A nanobody against FliT, mutation by mutation

Our target is FliT, a flagellar protein from Jeotgalibaca. The site is a mostly helical surface, where a patch of hydrophobic side chains lies among charged residues and neighbouring loops.

Here is the target: MSNRLTVLEEMNHVLDSWDNQAESGADIIQQMKPLIEGLKGLPNDPYTVEEDQLLKDIYKKETRLVSVMEVAREEIAQELIGLNKNKTAAQHYVYSKQTPIFVNQEL

And here is the starting nanobody: QVQLVESGGGLVQAGGSLRLSCAASGFPISVVIMYWYRQAPGKEREWVAAIDGDDGSTEYADSVKGRFTISRDNAKNTVYLQMNSLKPEDTAVYYCYVDFFGEYWGQGTQVTVSA

Computed backbone of the complex, before any changes:
């Protein structure tokens, strides 16, 4: 679909504008949100070869962005625990995402 | 609209086989990793198997390795779990799962393995 391809192209452009630094990652995530919602609202037509490839590239870039942000978030949580030595592991639990170990082996 | 629908569960005697299906819609499975999880009564949901829709590579939990096979048919946008040499310990609700800009779970399909 031309509308779906346009959304995918814009998602790719937003991710390509990221400077790979955690400090700017939140802005990129905010720009991605309406595009993601727009994508999910489009019809379920089969993806073309072009759309499949573009989505694959977007997925790689998004995964990397999320990874950088998770590392930075964990570093901030460690600093807060150091400033308040009575804080519990509950804040670390909030930052943890449960994924199978095999994801780290293959992705 | 992202949706996952599992089917193929049932009652089977130990040593038997079942094949589960997960029909996906709203995204192409060819660009994501598709997962099977299971949940036995009173237990937490546990990972079973995964398949990369792009290159077809697979991974399995140790408890099912050699007995279960995950596969896909990208043309049907469907993932399968072939379960052989079933044991009572495999009794669980089996769920299909994907992360496609958010987590999606199917409704689950019951597998019951009697002694």
């Amino acid at each position: 679909m031309s509308n779906r391809l346009t959304v995918l192209e814009e998602m790719n452009h937003v991710l390509d504008s990221w400077d790979n630094q955690a400090e700017s990652g939140a802005d990129i995530i905010q720009q991605m949100k309406p595009l993601i919602e727009g994508l999910k609202g489009l019809p379920n037509d089969p993806y073309t070869v072009e759309e499949d490839q573009l989505l694959k590239d977007i997925y790689k870039k998004e995964t990397r962005l999320v990874s950088v942000m998770e590392v930075a978030r964990e570093e901030i949580a460690q600093e807060l625990i150091g400033l308040n030595k009575n804080k519990t592991a509950a804040q670390h639990y909030v930052y943890s995402k449960q994924t199978p170990i095999f994801v780290n082996q293959e992705l | 609209q992202v949706q996952l629908v599992e089917s193929g569960g049932g009652l089977v005697q130990a040593g038997g086989s079942l094949r589960l299906s997960c029909a996906a819609s709203g995204f192409p499975i060819s660009v994501v990793i598709m997962y099977w999880y299971r949940q036995a009564p009173g237990k937490e949901r546990e990972w079973v198997a995964a398949i990369d829709g792009d290159d077809g590579s697979t991974e399995y939990a140790d408890s099912v390795k050699g007995r279960f096979t995950i596969s896909r048919d990208n043309a049907k946008n469907t993932v399968y779990l072939q379960m052989n040499s079933l044991k009572p310990e495999d009794t669980a609700v089996y769920y299909c799962y994907v992360d496609f800009f958010g987590e999606y779970w199917g409704q689950g399909t019951q597998v019951t393995v009697s002694a």

Every structure comes from a model, and every effect on binding is predicted from those structures, not measured. Residues are numbered sequentially along each chain, not by an antibody scheme. Mutations are always in the nanobody, and each trial starts from the best design so far, which I call the reference.

We begin with Ile29 to Val in CDR1, Glu59 to Asp in CDR2 and Phe101 to Trp in CDR3. One would expect this variant to bind more tightly than the start. Like the phenylalanine, Trp101 lies against FliT's Met11, Ile36, Leu55 and Ile58, but its ring can donate a hydrogen bond, and it gains one to FliT's Glu62. The pose shifts, and the nanobody's Ser30 bonds to FliT's Asp52. Positions 29 and 59 make no lasting contact, though we cannot assign the credit. All three mutations enter the reference.

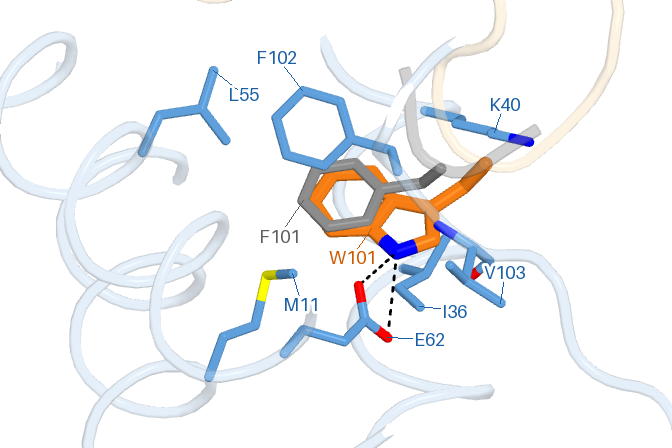
Phe101 to Trp, with the old side chain gray, the new one orange, and FliT residues including Met11, Ile36 and Glu62 blue. Each close-up shows one of several predicted models, with close polar atoms joined by dashes; the text counts only contacts that most of the models share.

Next comes Ser30 to Arg, in CDR1. This variant is predicted to bind worse. The hydrogen bond to FliT's Asp52 becomes a salt bridge, but the arginine also lies against FliT's Lys56, a like charge, and the nanobody's Gln1 loses a backbone bond to FliT's Lys40. Those costs may outweigh the bridge, and we keep serine.

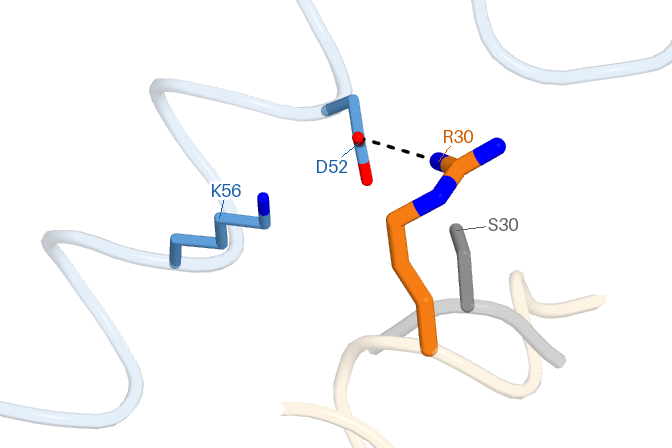
Ser30 to Arg, beside FliT's Asp52 and Lys56.

Now combine Ser30 to Arg with Gly26 to Ser and Tyr97 to Arg. With these present, the modelled hold loosens greatly. Arg30 bridges to FliT's Asp52 and Ser26 bonds to FliT's Asn44, while Arg97 finds no steady partner. However, the nanobody's Gln1 loses its bonds to FliT's Lys40 and Asn44, so the new contacts may come at the expense of old ones.

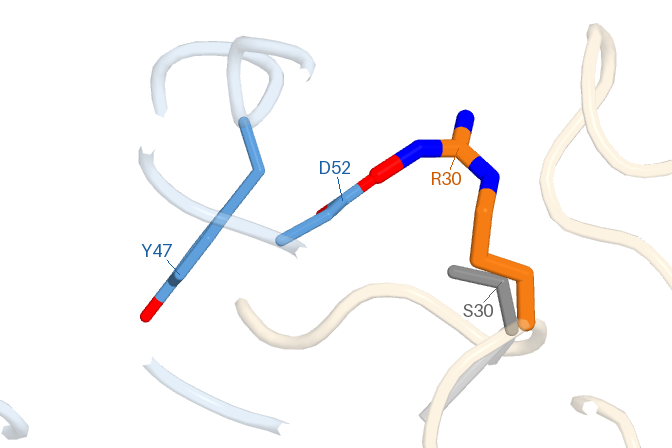
Ser30 to Arg, with FliT's Tyr47 and Asp52.

In CDR3, we try Asp99 to Phe. One would expect much weaker binding than the reference gives. The side chain moves from FliT's Pro100 to its Phe102, and the pose shifts. New contacts appear, but the nanobody's Gln1 again lets go, and its Pro28 leaves FliT's Asp52. Apparently that is a poor exchange.

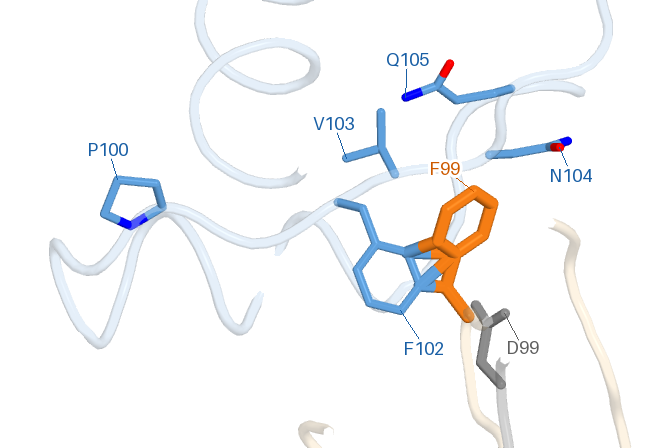
Asp99 to Phe, near FliT's Pro100, Phe102 and Val103.

The next trial joins Phe27 to Tyr, Ile33 to Tyr and Val98 to Ser. The variant is computed to bind far worse, and cannot be placed reliably on FliT. The original residues make little or no contact, so they may instead support the shapes of CDR1 and CDR3.

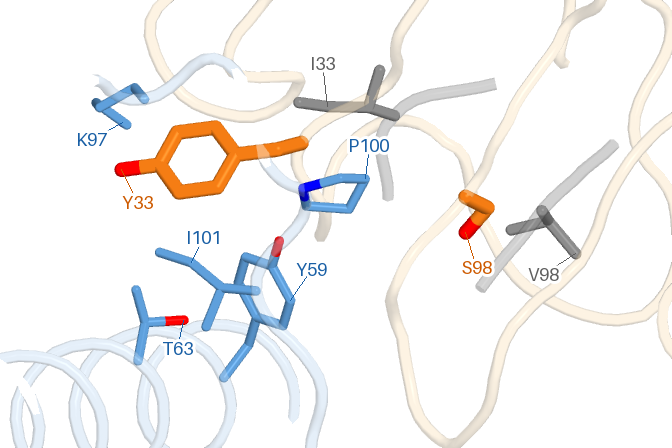
Ile33 to Tyr and Val98 to Ser, with FliT's Tyr59, Thr63 and Pro100.

Now take Ser30 to Arg, Val32 to Asn and Tyr97 to Glu. Provided these are present, the hold is predicted to tighten. In a shifted pose, Arg30 bridges to FliT's Asp52 and also bonds to the backbone of FliT's Tyr47. Asn32 rests on FliT's Tyr59 and hydrogen-bonds to it, where valine had no steady contact. Glu97 has no regular partner. Since arginine alone fared worse, the gain seems to depend on its companions. This becomes the reference.

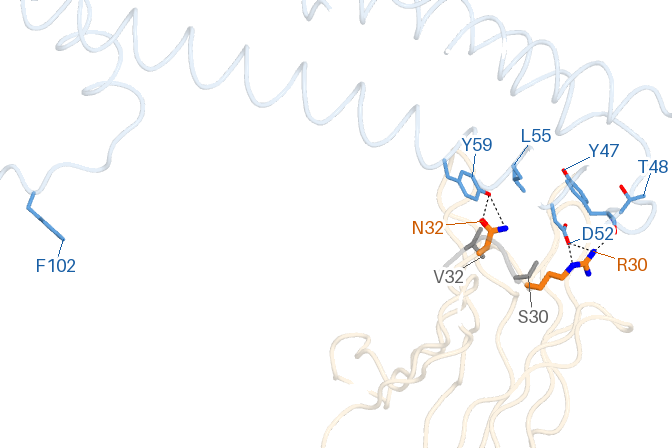
Ser30 to Arg and Val32 to Asn, with FliT's Tyr47, Asp52 and Tyr59.

Within CDR1, we change Pro28 to Thr, Val31 to Tyr and Asn32 to Tyr. One would expect far weaker binding, and no trustworthy pose emerges. In the reference, Pro28 and Val31 both lie against FliT's Leu55. Losing the rigid proline while adding two large rings may spoil that close fit.

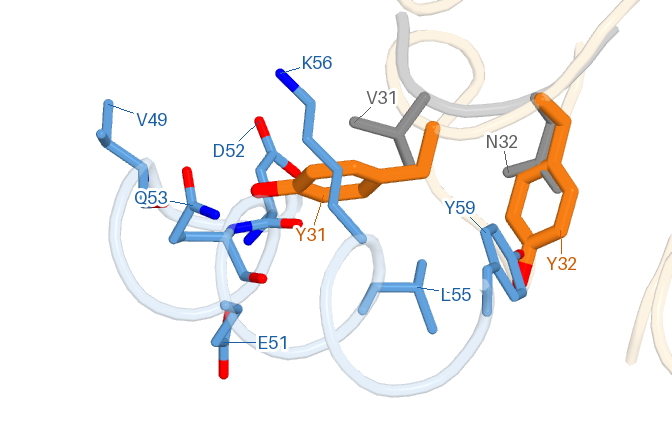
Val31 to Tyr and Asn32 to Tyr, overlaid on the reference pose near FliT's Leu55, Lys56 and Tyr59.

Consider Arg30 to Leu, Gly102 to Tyr and Tyr104 to Trp. This variant is predicted to bind far worse, with its placement uncertain. Leucine cannot keep the salt bridge to FliT's Asp52, and the two CDR3 mutations add bulk near FliT's Lys40, where Tyr104 had hydrogen-bonded. Any of these could contribute.

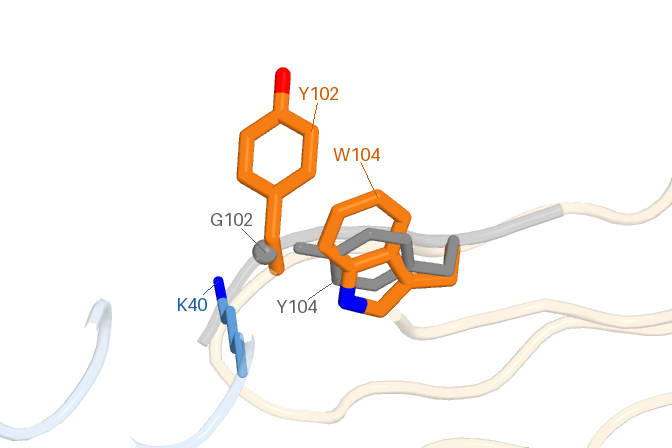
Gly102 to Tyr and Tyr104 to Trp, overlaid on the reference pose beside FliT's Lys40.

Then we have Phe100 to Gly, in CDR3. With glycine there, the computed hold loosens sharply, leaving no dependable pose. The ring had covered FliT's Leu39 and Leu55. Glycine gives up that hydrophobic contact and probably makes the loop floppier too.

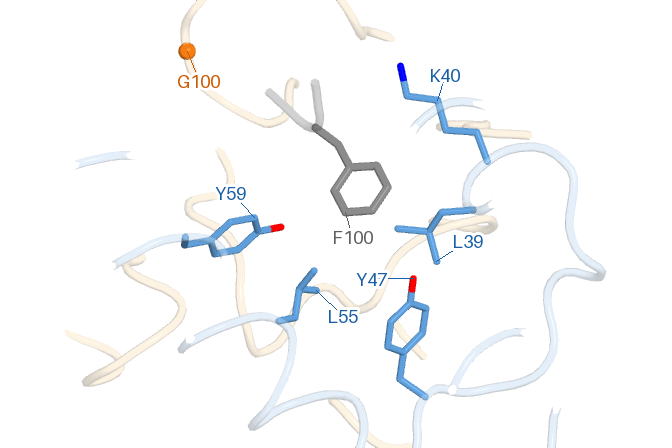
Phe100 to Gly, overlaid on the reference pose near FliT's Leu39 and Leu55.

Suppose we restore three starting residues: Arg30 to Ser, Asn32 to Val and Trp101 to Phe. One would expect a much weaker binder than the reference. The pose shifts, Ser30 only grazes FliT's Asp52, and Val32 touches FliT's Tyr59 without a hydrogen bond. Phe101 still occupies the hydrophobic patch but lacks the bond to FliT's Glu62. The lost polar contacts are plausible causes, though this trial cannot separate them.

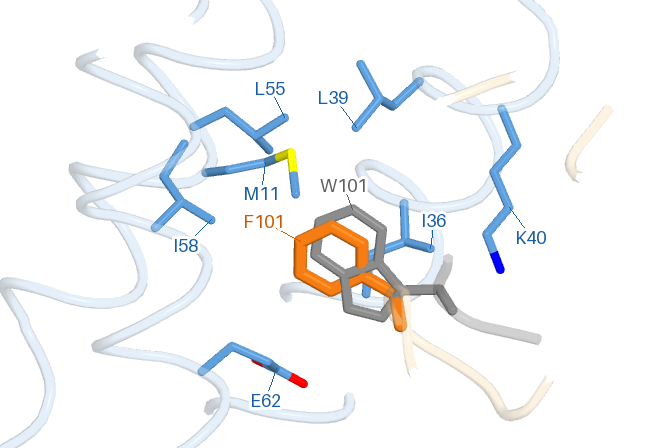
Trp101 to Phe, among FliT's Met11, Ile36, Ile58 and Glu62.

Next are Gly26 to Trp, Val31 to Asp and Trp101 to Thr. The variant is modelled as binding far worse, with no convincing pose. Threonine is probably too small for the patch Trp101 covers, Asp31 would bring negative charge beside FliT's Asp52, and Trp26 may crowd CDR1.

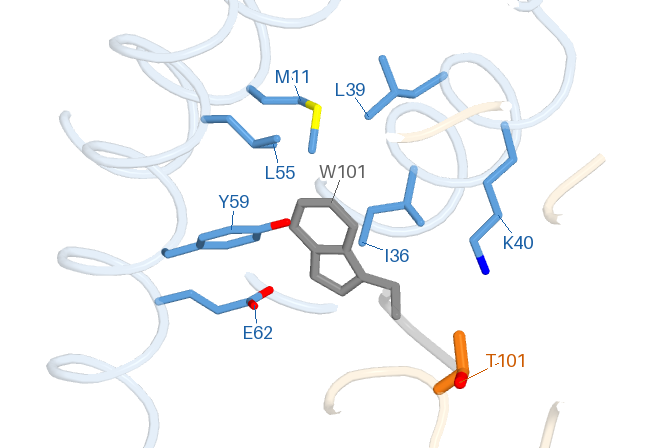
Trp101 to Thr, overlaid on the reference pose among FliT's Met11, Ile36 and Leu55.

Now try Gly26 to Asp by itself. With this mutation, the predicted hold loosens greatly and the pose becomes uncertain. Gly26 only brushes FliT's Asn44 and Tyr47, so contacts explain little. Perhaps CDR1 needs a backbone turn that glycine adopts easily.

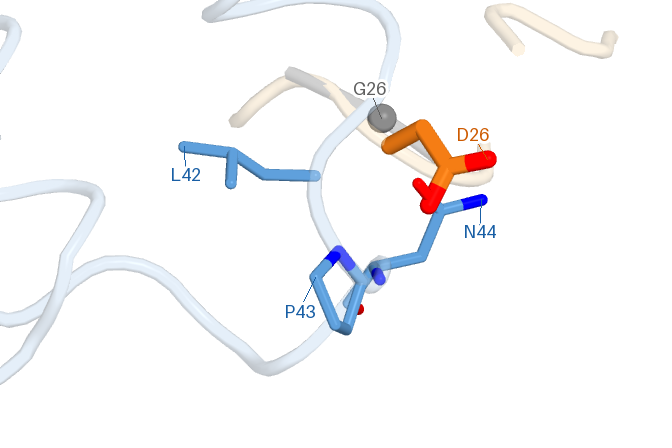
Gly26 to Asp, overlaid on the reference pose near FliT's Leu42, Pro43 and Asn44.

We move to Arg30 to Ile, Asn32 to Asp and Tyr104 to Asn. One would expect far weaker binding, and the model offers no reliable arrangement. The original side chains make polar bonds to FliT's Asp52, Tyr59 and Lys40, respectively, so this combination probably disturbs both loops' attachments at once.

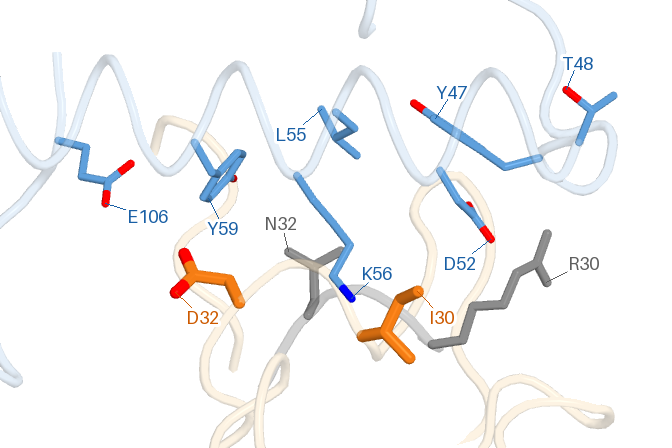
Arg30 to Ile and Asn32 to Asp, with FliT's Tyr47, Asp52 and Tyr59.

Back in CDR1, take Val31 to Ala. This variant is predicted to bind worse. Valine reaches FliT's Asp52, Leu55 and Lys56, whereas alanine keeps only Lys56. The pose shifts, and the nanobody's Arg30 loses its packing against Asp52. Valine's branches appear to fill useful space.

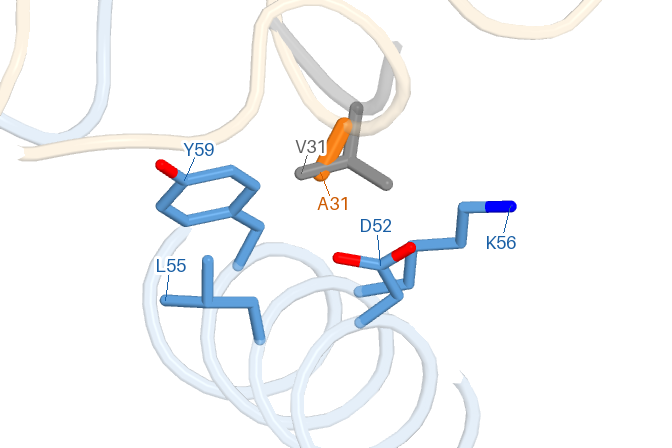
Val31 to Ala, beside FliT's Asp52, Leu55 and Lys56.

What about Trp101 to Phe alone? With it, the predicted hold stays about the same. Phenylalanine loses the bond to FliT's Glu62, but keeps the hydrophobic patch and adds FliT's Leu39 and Phe102. That bond therefore looks dispensable, which suggests that positions 30 and 32 mattered in the earlier triple reversal. The reference keeps tryptophan.

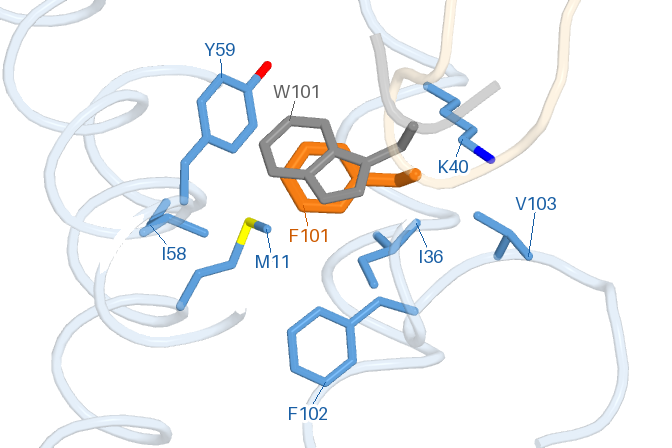
Trp101 to Phe, with FliT's Met11, Ile36, Tyr59 and Phe102.

Now comes Phe27 to His, in CDR1. One would expect this variant to bind much more weakly, and its pose is unresolved. Phe27 makes only glancing contact with FliT's Tyr47, so I would infer a structural role within the nanobody that a more polar ring fills poorly.

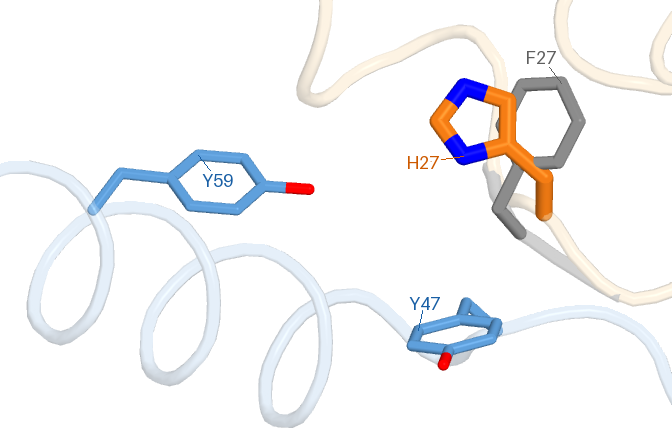
Phe27 to His, overlaid on the reference pose near FliT's Tyr47 and Tyr59.

Another trial brings Arg30 to Glu, Val31 to Tyr and Glu97 to Tyr. The variant is computed to bind far worse, without a credible pose. Glu30 would face FliT's Asp52 with a like charge, and Tyr31 may overfill the valine's space. Position 97 has no steady contact to lose.

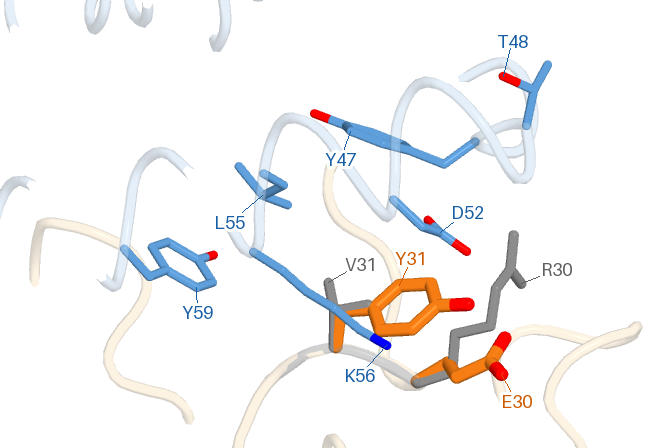
Arg30 to Glu and Val31 to Tyr, overlaid on the reference pose beside FliT's Asp52, Leu55 and Lys56.

Then take Arg30 to Thr, Asn32 to Leu and Trp101 to Ala. With these present, the hold is expected to loosen greatly, and no clear pose remains. Threonine cannot form the salt bridge, leucine's side chain cannot hydrogen-bond to FliT's Tyr59, and alanine would leave the hydrophobic patch largely uncovered.

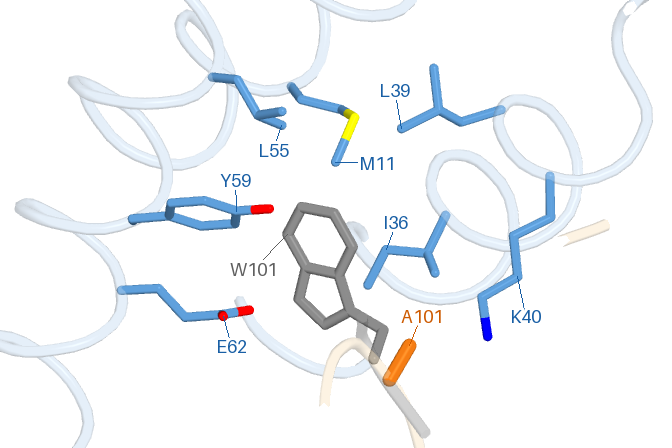
Trp101 to Ala, overlaid on the reference pose among FliT's Met11, Ile36 and Leu55.

We turn to Tyr35 to Lys, at the end of CDR1. One would expect this variant to bind more tightly than the reference. Neither residue makes steady contact with FliT in these designs, so the contacts do not explain the gain. We keep the lysine.

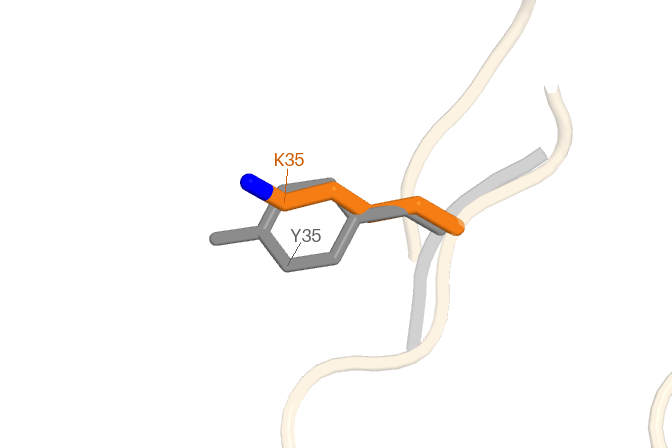
Tyr35 to Lys, with no FliT residue close enough to be drawn.

That gives us the best design overall, predicted to bind far better than the start. It carries Ile29 to Val, Ser30 to Arg, Val32 to Asn, Tyr35 to Lys, Glu59 to Asp, Tyr97 to Glu and Phe101 to Trp, and its interface is modelled with confidence.

Here is its sequence: QVQLVESGGGLVQAGGSLRLSCAASGFPVRVNIMKWYRQAPGKEREWVAAIDGDDGSTDYADSVKGRFTISRDNAKNTVYLQMNSLKPEDTAVYYCEVDFWGEYWGQGTQVTVSA

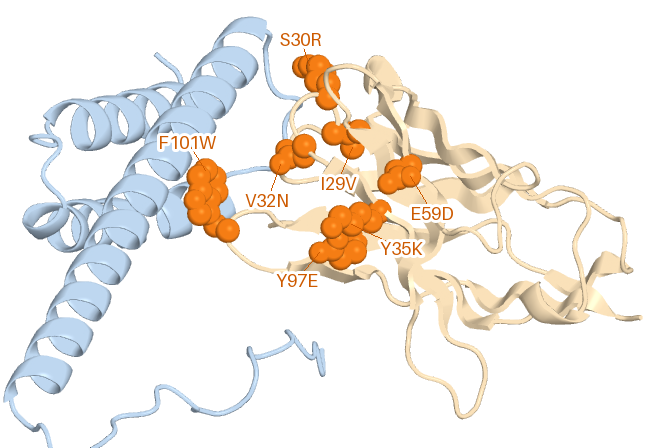
The final complex, with FliT pale blue, the nanobody pale orange and side chains that differ from the start as orange spheres.

So what does FliT want from a binder? In CDR3, the predictions favor aromatic side chains: Phe100 against FliT's Leu55, Trp or Phe at 101 on the patch around FliT's Met11, Ile36 and Ile58, and Tyr104 bonding to FliT's Lys40. In CDR1, they favor compact Pro28 and Val31 for packing, with Arg30 and Asn32 together reaching FliT's Asp52 and Tyr59. They also favor keeping Gly26, Phe27 and the backbone contacts of the nanobody's Gln1, along with lysine at 35 for reasons that remain unclear. They disfavor shrinking positions 31 or 100, placing phenylalanine at 99, and combinations that crowd CDR1, strip away its polar bonds or remove the ring at 101.